# Nanobody substitutions at the surface of an Omp19-domain protein

The nanobody covered a patch of an alkaline proteinase inhibitor/outer membrane lipoprotein Omp19 domain-containing protein, where leucine-rich strands met short helices and loops bearing polar and charged side chains. All structures and binding outcomes were computed, and none was measured experimentally.

Target sequence: MIHNGCTYRTIAWLLVTFMMFFGDLAMASSLKLADPSQLAGKWQATLIANGGSPESQASTVCTLVLHANQTLGEGAECLSAWLGEQTTGWFTEPDGLAITGPEGSKVLFFSQHRDGFYQSTLKSGLIITLQR

Starting nanobody: QVQLVESGGGLVQAGGSLRLSCVVSGSISRINNVGWYRQAPGKQRELVAAIIGGTIPIYVDSVKGRFTISKDNAKKTVYLQMNSLKPEDTADYFCNLLGVRRDVADVWGQGTQVTVSS

A model of the two together, with the target as the first chain:
């Protein structure tokens, strides 16, 4: 009778520990990379230059389509022109998303600043934002 | 692979005008982003004006209203019209293609000297 109680306590302890591990796994799963389908769609891409004051700021926009299959659609040529480099694809990263060229190498990284808003600062000091 | 040749500099009195040219050659089909920079003696090279996104001009505050950037893709040439010149505009002027690739963004020409006398 006492031995059966110890066995039940051991089983109960393992079940509680297992639930805690499932809880941790669920929390870890919520922190994993965004699925491409979550970011796929139409984005407003804005190229921004700043001449030192708000009155000296200029910008231009393109619609950029991110396909769920991690290719770029509409606006890929516009983004390529802004960067001076061919852009064909994209993928998600924990803190943002990356744009890729035809050989799959990263061309540009966008940091997520908030939901639906990503930003990249180029070496030249130009800024590109993705917003929807 | 890309080469930049600036021209059109010279000596001019304050209040005068000059037009700079930058001829781009090599493996580039079109000029989309381009900037004019200047470097005064003992100072760092600084941006003066740019065309972004193929069409949108930008100017730093010190030249706004006096300078006009333009380009001709057929001639692969970028221009800087400089009006109402001041002695503080005296510098070497350079063009640059504003891209992310090193073989574009790191390429500079010899520049063209602008000297504005008072």

Residues were numbered sequentially along each chain, not by an antibody scheme. Every substitution was made in the binder, and each candidate was compared with the template, the best design at that point.

## 1. I52Y+P57A+Y59A

In binder CDR2, I52 lay against target L47, A49 and L126, P57 had no consistent contact, and Y59 grazed target G51 and S56. The variant, modelled in complex with the target, was seemingly a much weaker binder and was discarded.

It could not be placed reliably on the target. Tyrosine may have been too bulky at position 52, or the alanines may have unsettled the loop, but these effects could not be separated.

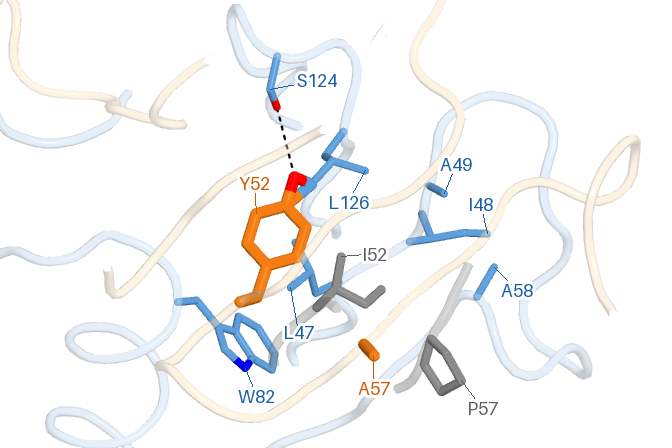
I52Y and P57A near target L47, A49, W82 and L126, with old side chains in gray, new ones in orange and target residues in blue. Each close-up shows one of several predicted models, with close polar atoms joined by dashes; the discussion ignores those that don't recur across predictions.

## 2. N32W

Binder N32, in CDR1, touched target A81 and hydrogen-bonded to its backbone. Grafting N32W onto the template left its predicted grip about the same, and the asparagine was retained.

W32 kept both interactions and reached target G84. The pose shifted, and binder Y37 bonded to the target S124 backbone. The site apparently accommodated a large ring without rewarding it.

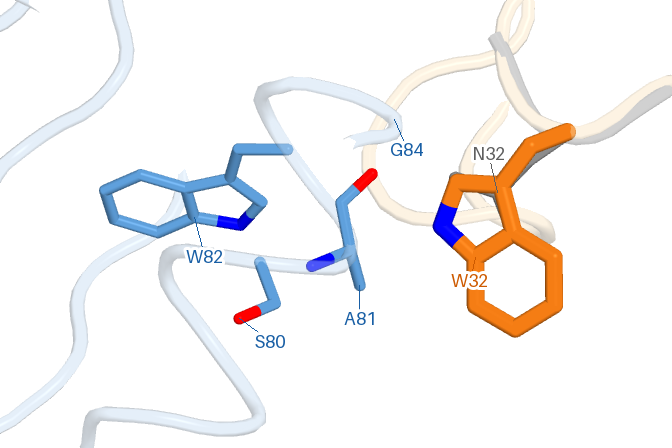
N32W beside target A81, W82 and G84, with the old binder laid onto the new pose.

## 3. I52V

This candidate removed one methylene from binder I52, which contacted target L47, A49 and L126. The prediction flagged a large affinity gain, and I52V entered the template.

V52 rested on target L47 and W82 in a shifted pose. Binder N33 replaced N32 in bonding to the target A81 backbone, while framework Y37 gained packing and a hydrogen bond at target S124. The shorter, still nonpolar side chain probably let the nanobody seat itself better.

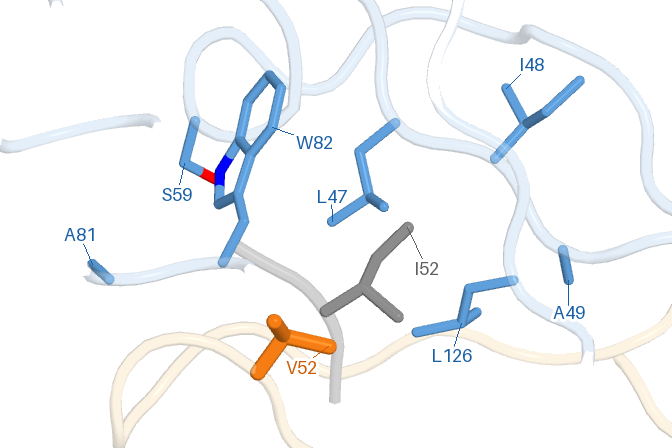
I52V among target L47, A49, W82 and L126.

## 4. G99I

Binder G99, in CDR3, made only glancing contact with target L83. In the modelled complex, the G99I variant appeared to be a stronger binder, and it became the template.

The backbones of binder I99 and R101 both formed hydrogen bonds to target K123. Because these were main-chain contacts, the branched residue may have helped by restraining a flexible loop in a suitable shape.

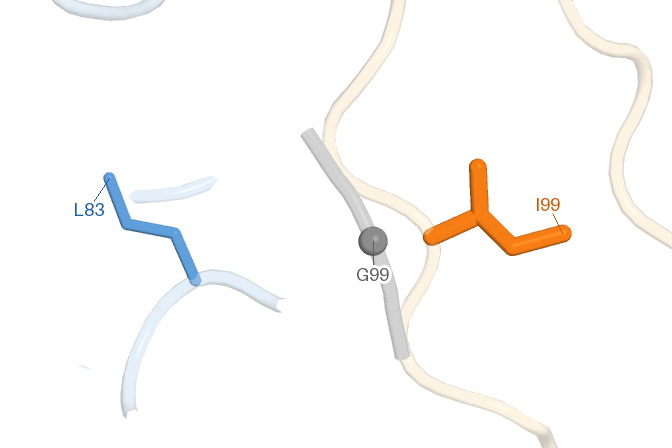
G99I near target L83.

## 5. V100P

Binder V100, also in CDR3, leaned on target E85. Introducing proline was predicted to loosen the template's grip sharply, and it was rejected.

P100 contacted target L83 instead, and the pose moved. Binder R101 lost its backbone bond to target K123, and binder L47 and I58 left target L126, although they found other contacts. Proline restricts backbone geometry and lacks an amide hydrogen, so it probably distorted the loop.

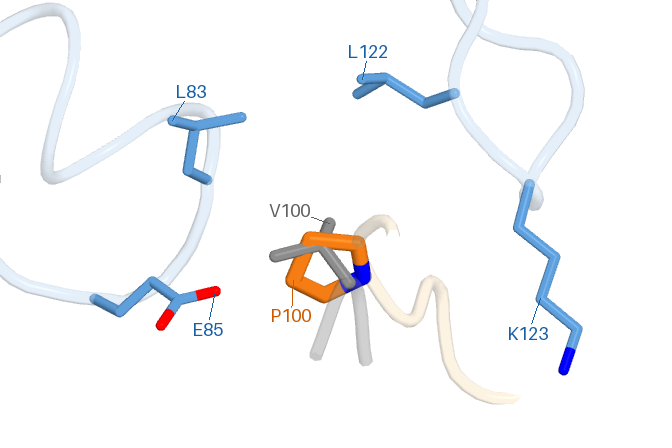
V100P near target L83, E85, L122 and K123.

## 6. G53A+V100A

Binder G53, in CDR2, shared a main-chain hydrogen bond with target A81, while V100 lay against target E85. The pair was flagged for a predicted affinity gain, and both substitutions were carried forward.

A53 packed against target A81, A100 against target L83, and binder R102 bonded to the target T121 backbone. Binder N33 and Y37 lost their bonds to target W82 and S124, respectively, and binder L98 left S124. Methyl groups plausibly suited these nonpolar helical contacts, but neither substitution could be credited alone.

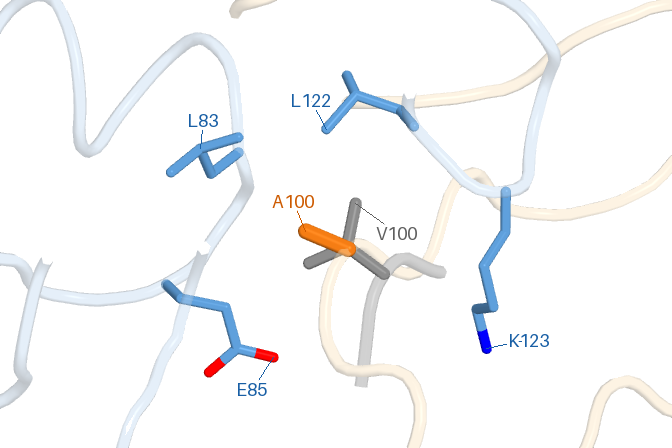
V100A near target L83, E85, L122 and K123.

## 7. I28V

Binder I28, in CDR1, had no persistent contact with the target. Modelled with the target, the I28V variant seemed no different as a binder, and the template stood.

V28 likewise stayed clear of the interface, which probably explained why shortening it mattered so little.

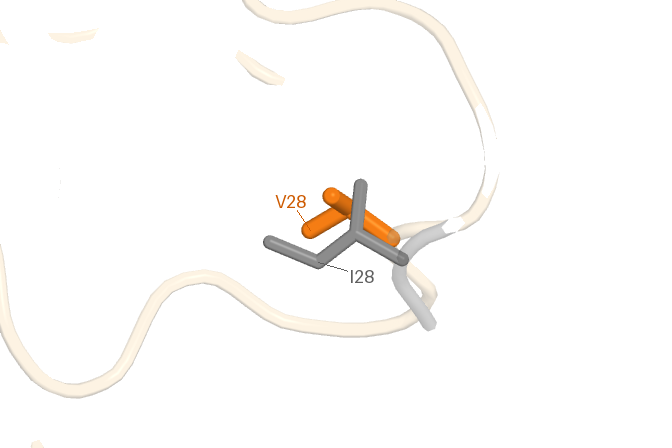
I28V, with no target residue close enough to be drawn.

## 8. N33D+A50R+R101K

Binder N33 bonded to the target A81 backbone, A50 in CDR2 had no regular partner, and R101 engaged target E85 and K123. Grafting the three substitutions onto the template greatly weakened its predicted hold, and none was kept.

The pose shifted, D33 only brushed target S124, and neither R50 nor K101 held a contact. Binder Y37, A100 and R102 also lost interactions. Aspartate cannot donate a hydrogen bond as asparagine does, which may have contributed, as may the added bulk at position 50.

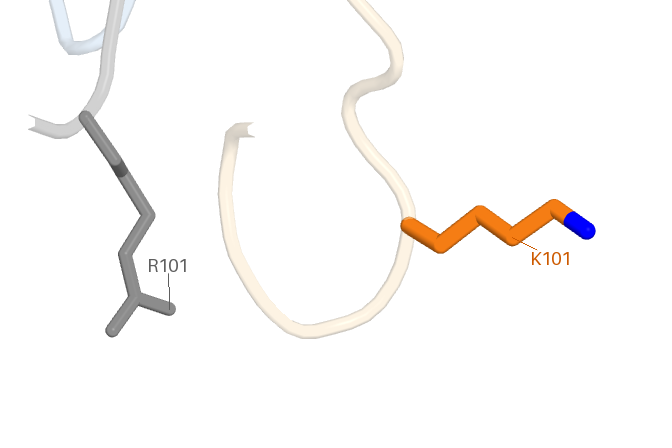
R101K, with the old binder laid onto the new pose and no target residue near enough to be drawn.

## 9. N33Q+A100L+R101W

Binder N33 bonded to target A81, A100 touched target L83, and R101 contacted target E85 and K123. The computation pointed to a large affinity loss, and the template was unchanged.

W101 packed against target L83, V107 and L122 and bonded to the V107 backbone, but Q33 and L100 only skimmed the surface. Binder R101's bond to target K123 disappeared, as did the K123 contacts of binder R102 and V104. New packing here and elsewhere apparently did not compensate, though no single substitution could be blamed.

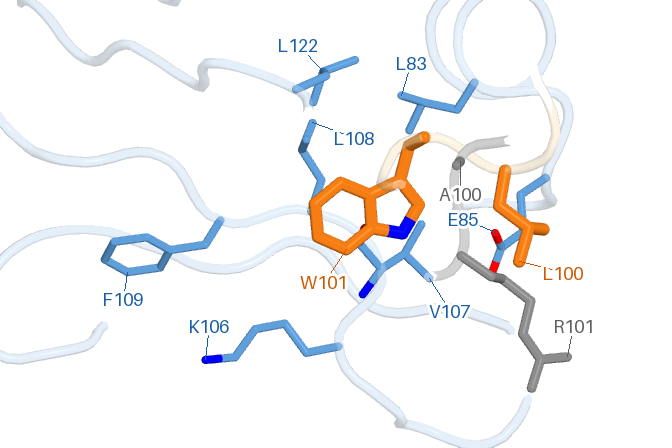
R101W and A100L near target L83, E85, V107 and L122, with the old binder laid onto the new pose.

## 10. I56R

Binder I56, in CDR2, lightly touched target S59, T60 and W82. The modelled I56R variant was seemingly a weaker binder and was set aside.

R56 found no stable partner, although binder T55 reached target T60 and binder N33 regained its bond to target W82. Even loose nonpolar cover near the tryptophan may have been preferable to an unpaired charge.

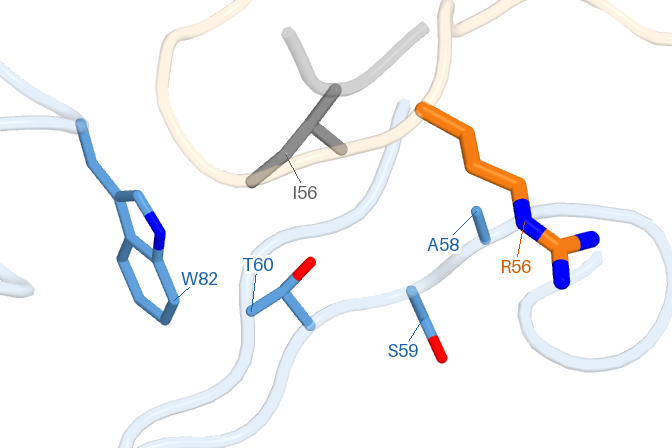
I56R near target S59, T60 and W82.

## 11. P57K+I58L+R102E

Binder P57 had no lasting contact, and I58 lay on target L47, A49 and L126. In CDR3, R102 touched target K123 and bonded to the target T121 backbone. Together, the substitutions were predicted to tighten the template's grip, and all three were adopted.

The K57 backbone bonded to target Q57, L58 packed on target L47, I48 and E55, and E102 stayed against target K123. Binder V52 reached target L126 and binder Y37 regained its bond to target S124, while binder D106 lost its salt bridge to K123. Replacing proline freed a backbone amide, and glutamate may have suited the nearby lysine, but the individual contributions were unresolved.

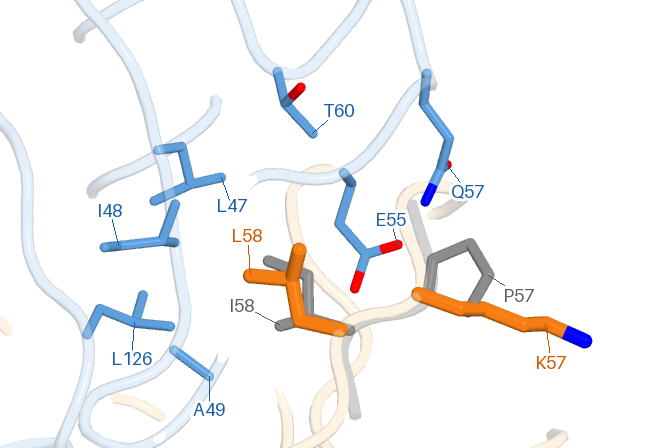
I58L and P57K near target L47, I48, E55 and Q57.

## 12. N33H

Binder N33, in CDR1, was hydrogen-bonded to the target A81 backbone. The prediction registered essentially no change in affinity for N33H, and asparagine remained.

H33 bonded to the backbones of target A81 and W82, and binder D61 gained packing on target S53, but binder E102 left target K123. Histidine, also a hydrogen-bond donor, seemed able to fill the same role.

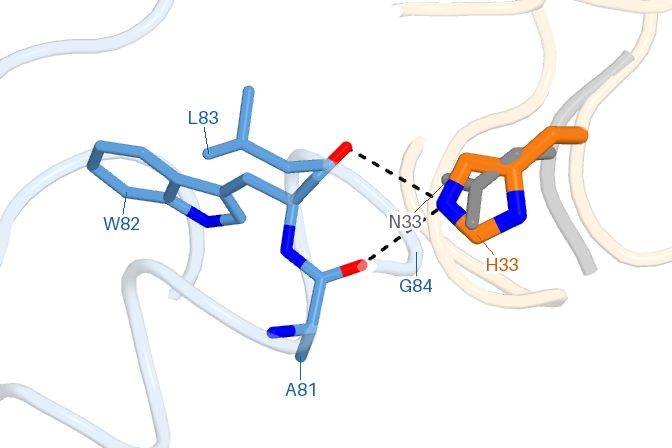
N33H beside target A81, W82, L83 and G84.

## 13. V52T

Binder V52 nestled against target L47, W82 and L126. In the modelled complex, the V52T variant appeared to bind far more weakly, so valine was kept.

T52 made only marginal contact with these residues and target A81. Binder N33 lost its bond to A81, and binder E102 left target K123. Since threonine and valine are similar in size, the likely cause was a hydroxyl group in hydrophobic surroundings.

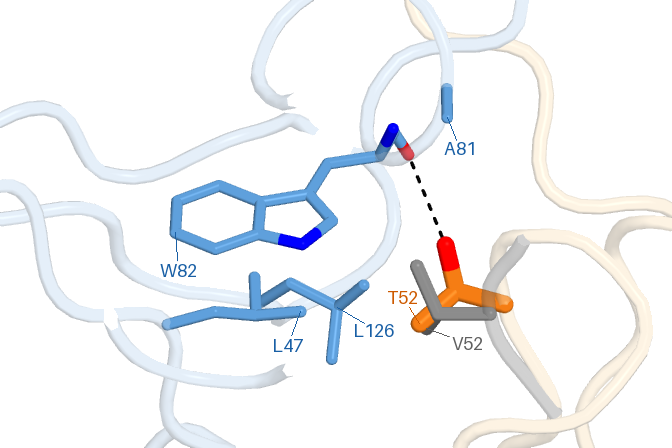
V52T among target L47, A81, W82 and L126.

## 14. L58N

Binder L58, in CDR2, covered target L47, I48 and E55. Placing asparagine there severely loosened the predicted grip, and the candidate was dropped.

N58 instead touched target L126 and bonded to the target S124 backbone, while binder Y37 lost its interactions with S124. Binder I99 and D106 regained bonds to target K123. These polar gains apparently could not replace leucine's nonpolar packing.

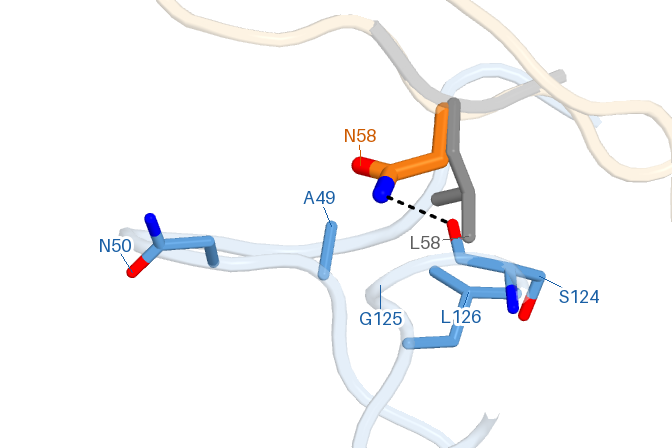
L58N near target S124, G125 and L126, with the old binder laid onto the new pose.

## 15. V52I+K57P

These substitutions restored two starting residues. Binder V52 contacted target L47, W82 and L126, and the K57 backbone bonded to target Q57. The pair was flagged for a predicted affinity loss and was not adopted.

I52 kept the same partners, but P57 made no sustained contact and binder L58 left target E55, although some contacts returned elsewhere. Loss of the backbone bond was a plausible cause, as was the bulk of isoleucine, given candidate 3.

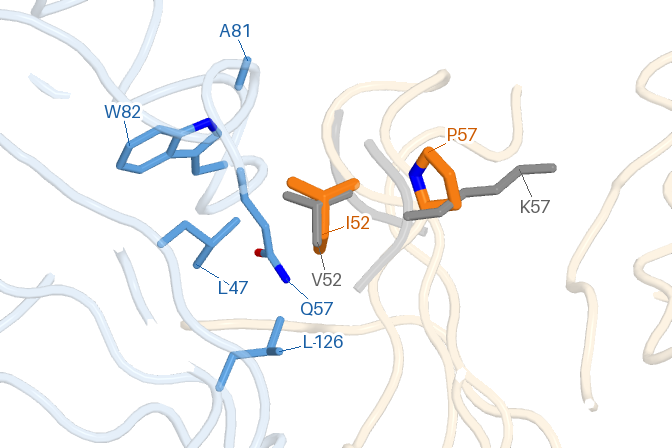
V52I and K57P near target L47, Q57, W82 and L126.

## The best design and what the target favored

Candidate 11 was the best overall, carrying I52V+G53A+P57K+I58L+G99I+V100A+R102E. It was predicted to bind far better than the starting nanobody, with a confidently modelled interface.

Final sequence: QVQLVESGGGLVQAGGSLRLSCVVSGSISRINNVGWYRQAPGKQRELVAAIVAGTIKLYVDSVKGRFTISKDNAKKTVYLQMNSLKPEDTADYFCNLLIAREDVADVWGQGTQVTVSS

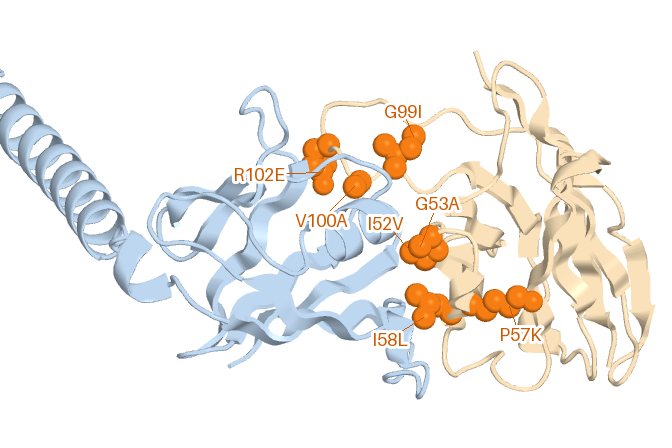
The whole final complex, with the target in pale blue, the binder in pale orange and side chains differing from the start as orange spheres.

The predictions favored aliphatic CDR2 side chains over target L47, I48, W82 and L126: valine at binder position 52, isoleucine at 56 and leucine at 58. Alanines at binder 53 and 100, adopted together, fitted against target A81 and L83. Binder 33 accepted a hydrogen-bond donor, asparagine or histidine, facing the target A81 backbone, and a non-proline residue at binder 57 allowed a backbone bond to target Q57.

The favored CDR3 gathered around target K123, with I99 and E102 packing against it and the R101 and V104 backbones bonding to it. The binder framework completed the interface through Y37 on target S124, D61 on target G51 to S53, and a salt bridge from K64 to target E55, although these positions were never varied.

The predictions argued against polar residues at binder 52 and 58, extra bulk at 52, arginine at 56 and proline at 100. New contacts were not favored when they came at the expense of the hydrophobic CDR2 fit or the CDR3 hold on target K123.